The target is a protein of the LprI lysozyme inhibitor family, from Collimonas sp.

Target sequence: MFKVGVAVVIAVLFFHANSFADDGKSFTKQFYICEKKADAVTPEILDCVSQEFTKQDVRLNKAYRDLLSKLPQEKAEELRKVQRAWLGYVQAKCSFLYDGHELSGQEDRVAANYCSIQERAERATDLELLSNRF

The starting binder is a helical miniprotein of 91 residues: MIDFLIDDLEELEEDIDEESDEEEVMEIAEELYKSMEFEINMMGDKEKEEAEEKIKEFKEIMENSKNMSLKELIEKLIAVGKRVVEIIEKR

In silico complex, binder last:
Amino acid sequence: MFKVGVAVVIAVLFFHANSFADDGKSFTKQFYICEKKADAVTPEILDCVSQEFTKQDVRLNKAYRDLLSKLPQEKAEELRKVQRAWLGYVQAKCSFLYDGHELSGQEDRVAANYCSIQERAERATDLELLSNRF
Amino acid sequence: MIDFLIDDLEELEEDIDEESDEEEVMEIAEELYKSMEFEINMMGDKEKEEAEEKIKEFKEIMENSKNMSLKELIEKLIAVGKRVVEIIEKR
């Protein structure tokens, strides 16, 4: 009868906690403004998430290209393979956590998007820090 | 970030080594396919109809890889993959 209620509660809190500006994993100011205007209306929240995905994806791409430009060819090839492995991990993780094979509801789509954006923001930070060491 | 896989295919297209590159092309194609499928599943139902048709076309190209040159394979994968990325980016 009771599912893994602790796990569900943790996932919900983690989902909302990331919206409350964890600095190492913070989304843009524009996202929080958009989310407040949406006032918990799920289709409106999906629009906010889509815009934030684009911003964090652009950020990640820039961090990745900057780091590649600093590496000799052999290390750059290694980084390309690392980044492919990272992408596969993220997609498997976010699919597993949010039943990504059957995203039938808008709430499941919101959660999967949050997972994807959070992973991108974290990866961009990691690559930015690595880039600063070279 | 899906587009870096397109970039990887374009890199291989510039300097094709038929003997060693086929396996890497297919590894990249598999990852791109999985990535596109995941991203499409996060889209709204109306928006994903065209994307699903294009991802099916991408899969068919992968399945038909032995019937074309590596250069032709890469060109087709890039062309269809870019279309899917465009649809995903408009979501």

The site is mostly helical. Hydrophobic target residues, including F53, L60, Y64 and L87, lie among charged ones: the acids D57 and E77 and the arginines R65, R80, R84, R109 and R120. The binder meets it with its N-terminal M1, its first two helices and its C-terminal R91.

All structures and binding effects here come from computation, not experiment. Each variant is made from the reference, the best design so far, and compared with it.

## Variant 1

D3E, D7E and E31D together raise predicted affinity. In helix 1, the longer E3 hydrogen bonds to target N61 while staying near the like-charged D57, and E7 forms a salt bridge with target R65 where D7 had no steady partner. In helix 2, D31 gives up a hydrogen bond to the backbone of target G88. The added reach in helix 1 may outweigh that loss, though no mutation is tested alone. All three carry forward in the new reference.

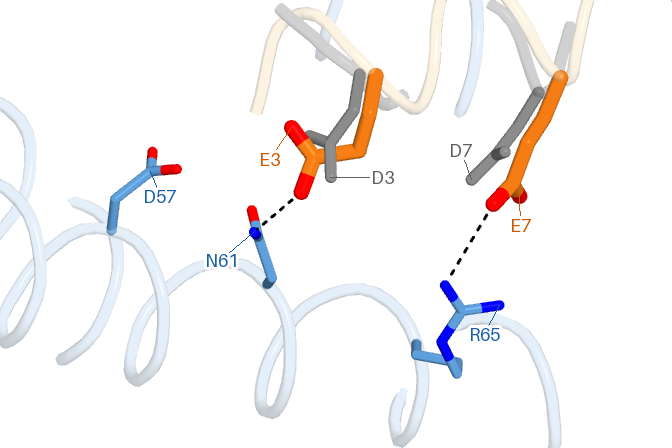
D3E and D7E, with old side chains in gray, new ones in orange, and target D57, N61 and R65 in blue. Throughout, dashed lines are the polar contacts of just the one model drawn; the description keeps to bonds found in a majority of the models.

## Variant 2

With M1K, L5A and K34L, the binder is much less likely to bind, by the model, and has no reliable placement. In the reference, M1 nestles against target L60, Y64, Q83 and L87, L5 rests on target R84 and L87, and K34 only grazes the target. Adding a charge and trimming a leucine probably undermines this largely nonpolar packing.

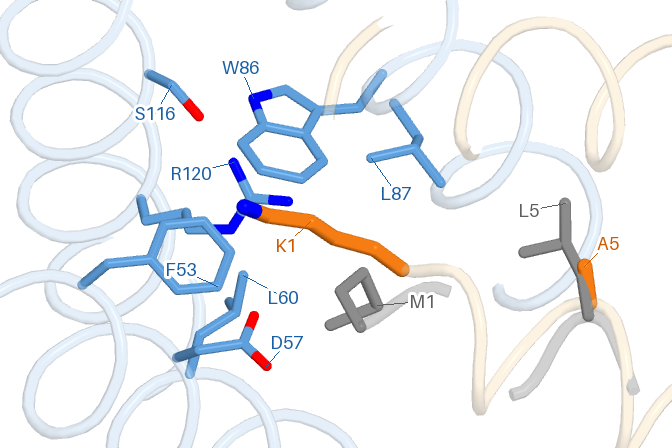
M1K and L5A laid onto the reference pose, near target D57, L60, W86 and L87.

## Variant 3

Predicted affinity is far lower for E3M, F38L and M43L. The complex is too uncertain to read new contacts from. The mutations remove the carboxylate that bonds to target N61, replace the helix 2 ring lying on target Q91, C94, S95 and A112, and alter a loop residue whose backbone bonds to target R109. Any of these could contribute.

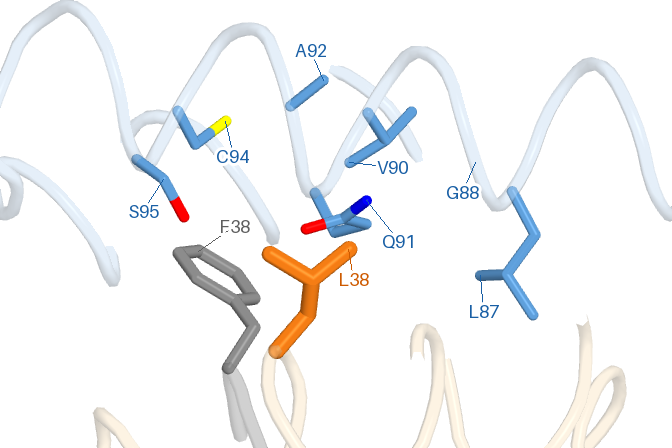
F38L superposed on the reference pose, with target Q91, C94 and S95.

## Variant 4

D8W, E39I and G44Q make the modelled interaction much weaker. W8 lies against target R80 and R84, where D8 formed salt bridges, and I39 exchanges a bridge to target R120 for packing on F53. Loop residue Q44 adds a hydrogen bond to target D47. The new contacts appear to be poor compensation for leaving arginines without these acidic partners.

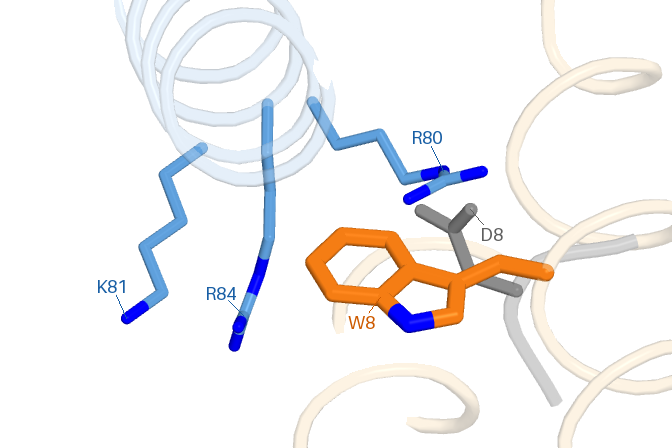
D8W beside target R80, K81 and R84.

## Variant 5

Combining E11Y, I28L and K34R lowers predicted affinity sharply. None of the new side chains holds a lasting contact, so E11's salt bridge to target R80 and I28's packing on target R84 are gone. Binder M1 also loses its backbone hydrogen bonds to target D57 and N61. These losses seem to exceed any benefit from removing an acid near target E77.

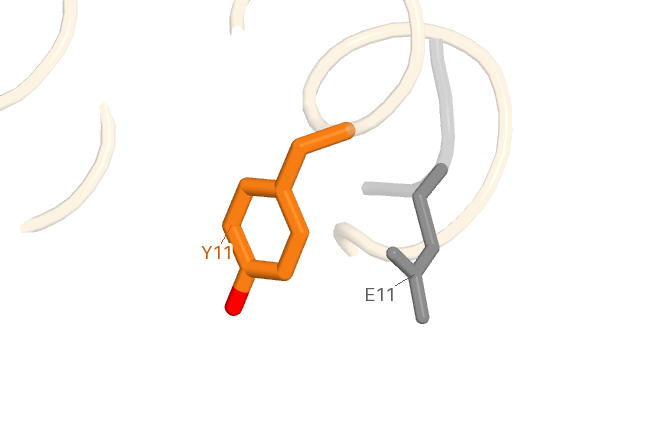
E11Y, with the old binder laid onto the new pose and no target residue close enough to draw.

## Variant 6

The model makes I2E, M42V and R91I far less likely to bind, and finds no convincing pose. I2 has little contact to lose, but M42 in helix 2 covers target A112, N113 and S116, and binder R91 leans on target F53 while its backbone bonds to S50. Shorter, branched replacements may not reach these surfaces.

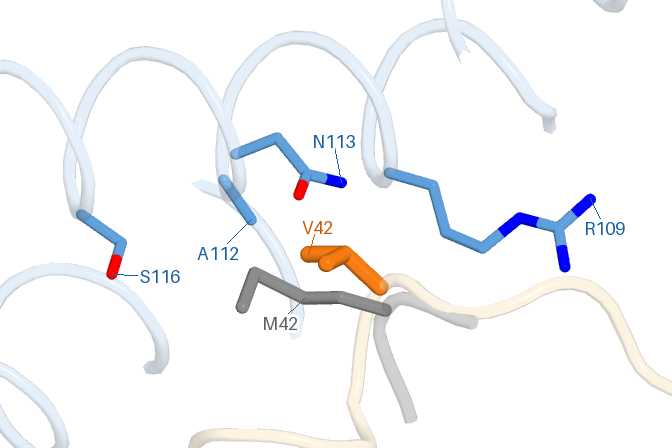
M42V placed on the reference pose, next to target R109, A112, N113 and S116.

## Variant 7

The modelled interaction gets much weaker with D8F, I28V and F38W. F8 touches target R80 and R84 but cannot pair with their charges, while V28 keeps its contact with R84. The bulkier W38 retains target C94 and A112 and loses Q91 and S95. As in variant 4, the missing acid at position 8 is a plausible cause, perhaps compounded by the altered fit at 38.

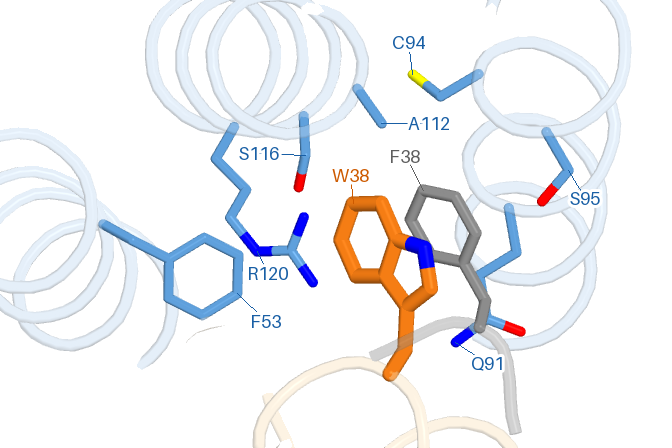
F38W among target Q91, C94, S95 and A112.

## Variant 8

I28D, N41H and G44Y give much lower predicted affinity. The binder shifts, D28 drops the contact with target R84, and neither H41 nor Y44 finds a substantial partner. Binder E3 gains contacts, but M1 loses its backbone hydrogen bonds and its packing on target L87. Placing an acid near an arginine does not guarantee a salt bridge.

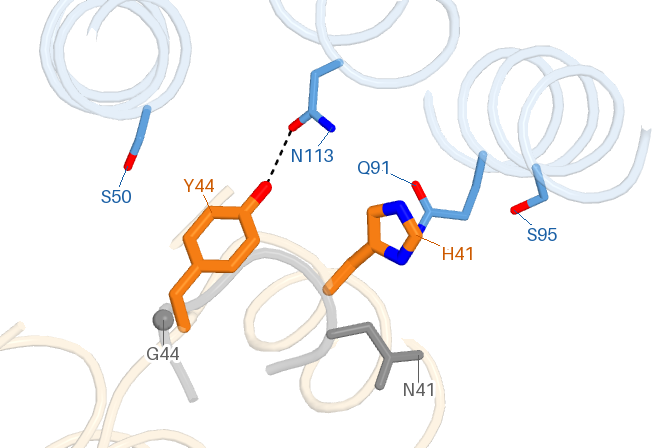
G44Y and N41H with target S50, Q91, S95 and N113, the old binder laid onto the new pose.

## Variant 9

After M1Y, I2A and G44S, binding is much less likely, by the model. Y1 keeps the backbone hydrogen bond to target D57 but settles against F53, leaving the L60, Y64, Q83 and L87 patch. A2 and S44 remain marginal contacts. This suggests that a rigid ring fits the patch less well than flexible methionine.

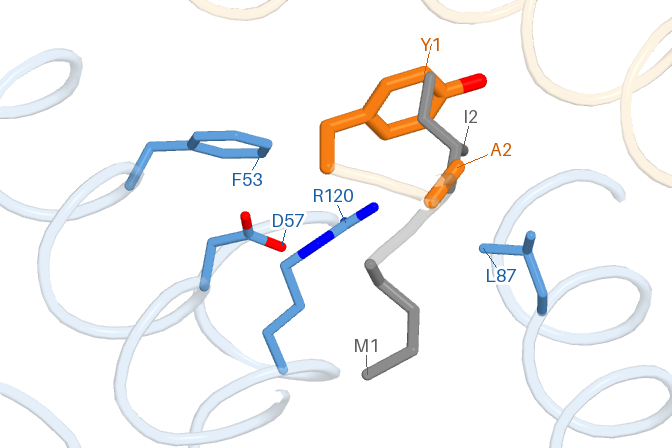
M1Y and I2A near target F53, D57, L87 and R120, with the old binder superposed on the new pose.

## Variant 10

E11D, F38S and M42V greatly weaken the modelled interaction. S38 and V42 only brush the surfaces their larger predecessors covered. The pose moves, D11 pairs with target R65 instead of R80, and binder M1 leaves target L60, Y64 and Q83. Bulk on helix 2 may therefore help hold the whole binder in register.

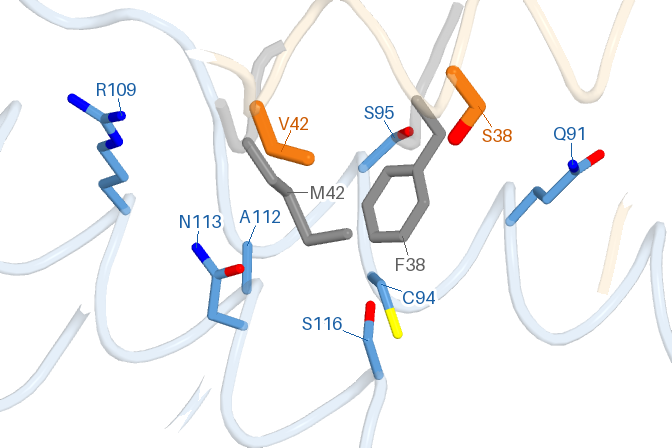
F38S and M42V facing target Q91, C94, S95, A112 and N113.

## Variant 11

For E7R, D8I and F38K, predicted affinity is far lower, and no dependable pose emerges. The acids that paired with target R65, R80 and R84 from positions 7 and 8 are gone, as is the ring at 38. The added positive charge is also likely to be unwelcome at such an arginine-rich site.

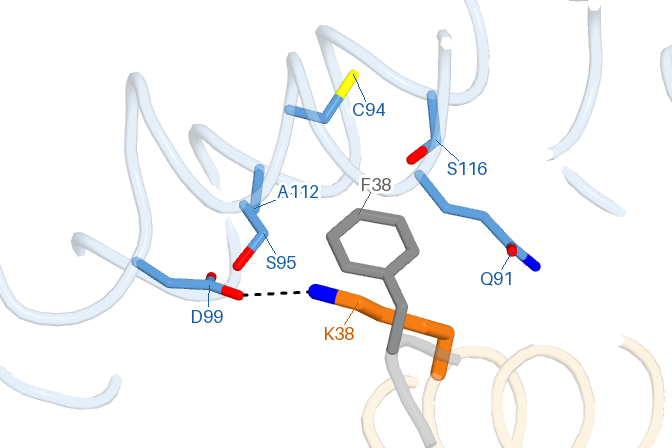
F38K with target Q91, C94, S95 and A112.

## Variant 12

A binder carrying M1Y, F38Q and M42Y is much less likely to bind, by the model. Its position on the target is unresolved, so only the old contacts offer clues. All three original side chains provide nonpolar packing, which stiff tyrosines and a polar glutamine may fail to reproduce.

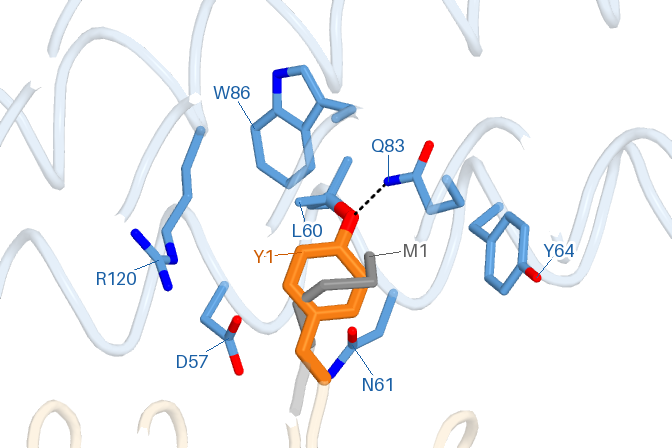
M1Y beside target D57, L60, N61, Y64 and Q83.

## Variant 13

E3L, I28T and R91Y leave the modelled interaction far weaker, without a trustworthy pose. In the reference, these positions contact target N61, R84, and S50 and F53, respectively. Removing the acid near target D57 does not rescue the combination, and the contacts cannot show which mutation costs most.

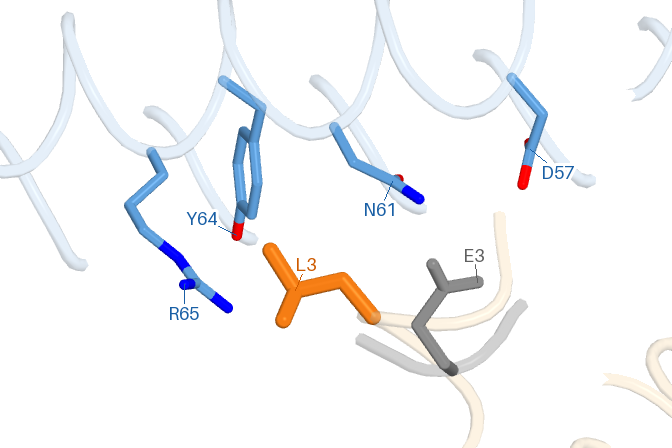
E3L near target D57, N61, Y64 and R65.

## Variant 14

Predicted affinity falls steeply with E7D, E39W and R91M. The shorter D7 hardly reaches target R65, W39 lies on target F53 without the salt bridge to R120, and binder M91 loses hold of the target. Binder M1 also slips off target L60 and Y64. The lost bridges suggest that both the length and the charge of the acids matter.

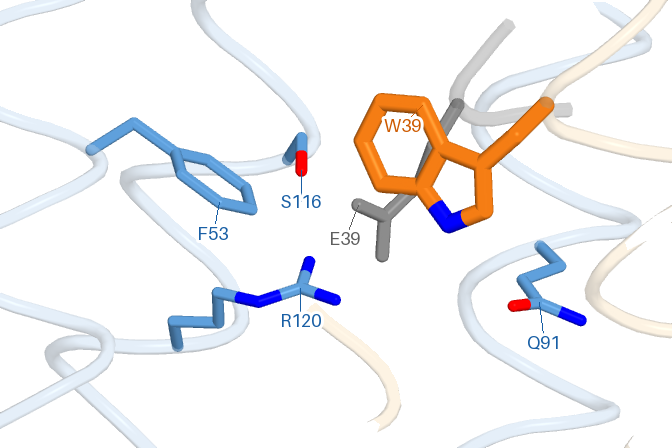
E39W among target F53, Q91, S116 and R120.

## Variant 15

E24L, S35D and F38I weaken the modelled interaction, though less severely. L24 cannot keep the salt bridge to target R84. D35 pairs with target R120, but binder E39 loses that same partner, so the bridge merely moves. I38 contacts target F53 instead of the surface around C94. These exchanges apparently fall short of replacing what is lost.

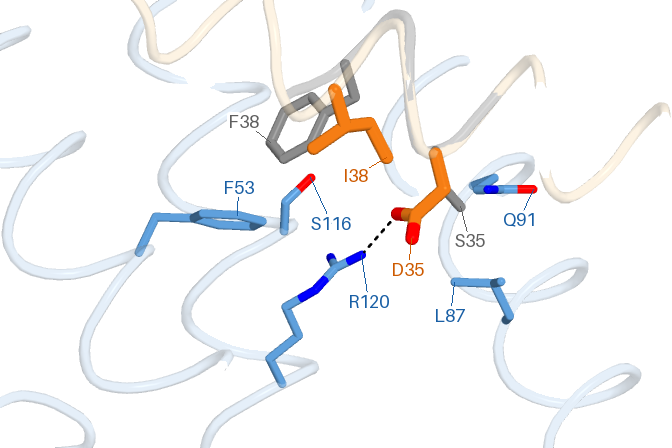
F38I and S35D with target F53, L87, Q91 and R120, the old binder overlaid on the new pose.

## Variant 16

With E3D, D8E and S35F, predicted affinity is essentially unchanged. D3 loses the hydrogen bond to target N61, and E8 bridges to target R84 but no longer R80. Meanwhile F35 extends its packing from target L87 to G88 and Q91. Gains and losses may cancel, and another acid seems tolerable at position 8. The reference remains variant 1.

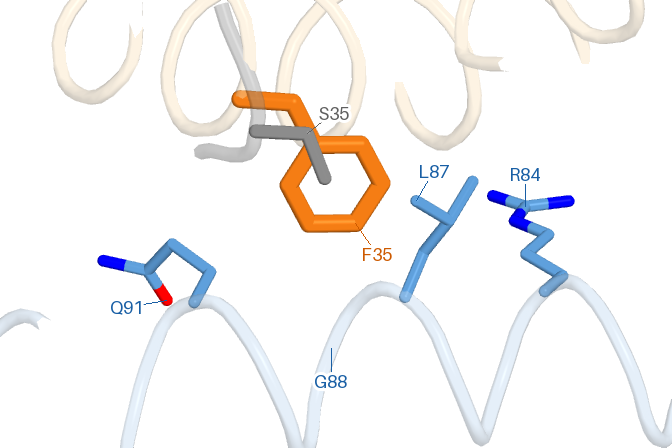
S35F against target R84, L87, G88 and Q91.

## Variant 17

By the model, E7M, D8Q and E11Q make binding much less likely. M7 rests on target Y64 and R65, Q8 hydrogen bonds to target Y64 and the R80 backbone, and Q11 scarcely meets R80. The salt bridges from all three positions vanish, and binder M1 loses much of its packing. Neutral contacts appear unable to substitute for the acidic face of helix 1.

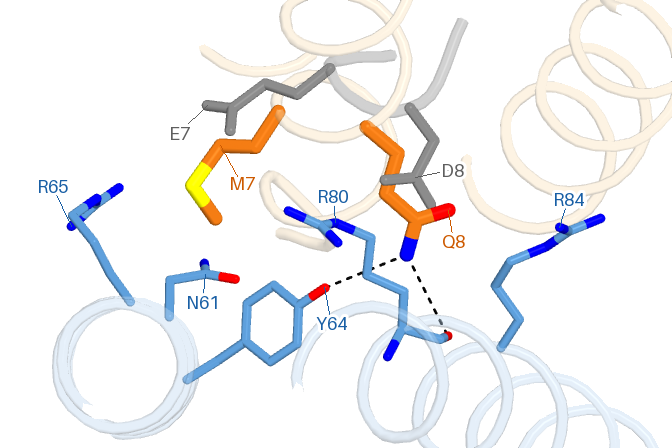
D8Q and E7M beside target Y64, R65, R80 and R84.

## Variant 18

The modelled interaction gets stronger with S35A, N41K and E89N. A35 stays against target L87 and gains a backbone hydrogen bond to Q91. K41 reaches target Y98, whereas N41 only skimmed R109. Position 89, in helix 4, has no steady contact before or after. Alanine's preference for helices and lysine's long chain lying against a ring could both help, but their effects are not separated. This variant becomes the reference.

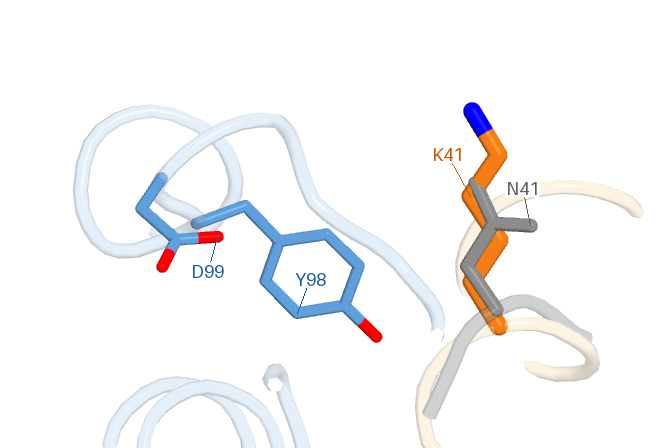
N41K next to target Y98 and D99.

## Variant 19

Against the new reference, F38M, M43A and R91M give far lower predicted affinity. M38 keeps target S95 but loses Q91 and C94, and binder M91 releases target S50 and F53. A43 preserves the backbone hydrogen bond to target R109, which needs no particular side chain. Reduced contact at binder positions 38 and 91, along with a loosened M1, may explain the drop.

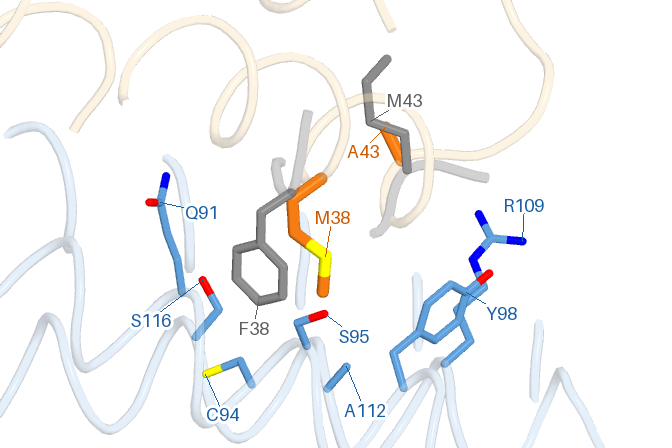
F38M and M43A with target Q91, C94, S95 and R109.

## The resulting design

The best design is variant 18, which carries D3E, D7E, E31D, S35A, N41K and E89N. Its predicted affinity is much higher than that of the starting binder, and its interface is modelled with confidence.

Final sequence: MIEFLIEDLEELEEDIDEESDEEEVMEIAEDLYKAMEFEIKMMGDKEKEEAEEKIKEFKEIMENSKNMSLKELIEKLIAVGKRVVEIINKR

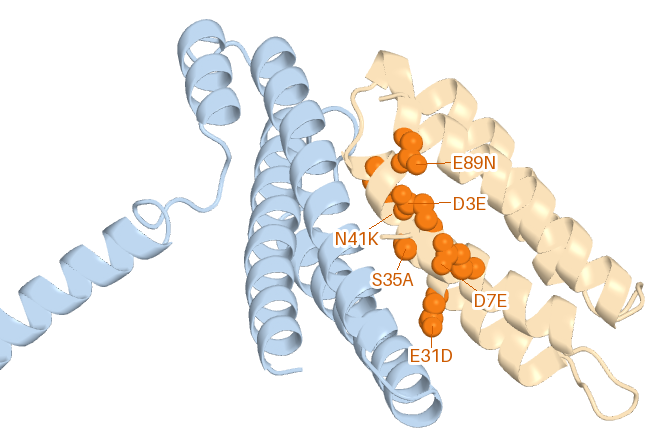
The whole final complex, with the target in pale blue, the binder in pale orange and side chains that differ from the start as orange spheres.

## What the target wants

Because mutations always come in groups here, preferences at single positions are inferences. The predictions favor acids facing the target's arginines: binder E7 for R65, D8 for R80 and R84, E11 for R80, D31 for R84 and E39 for R120. Position 7 appears to need glutamate's reach, while position 8 seems to accept either acid.

They also favor well-fitted nonpolar anchors: binder M1 on target L60, Y64 and L87; L5 and I28 on target R84; F38 on target Q91, C94 and S95; and M42 on target F53, A112, N113 and S116. Binder R91 adds contact with target S50 and F53. Position 35 is more permissive, and alanine there with lysine at 41 belongs to the best predicted combination.

The predictions argue against neutralizing or reversing the acids at 7, 8, 11 and 39, even in exchange for new packing, and against reshaping the anchors. Every variant that replaces binder M1, I28, F38, M42 or R91 has lower predicted affinity, even when the substitute is chemically similar.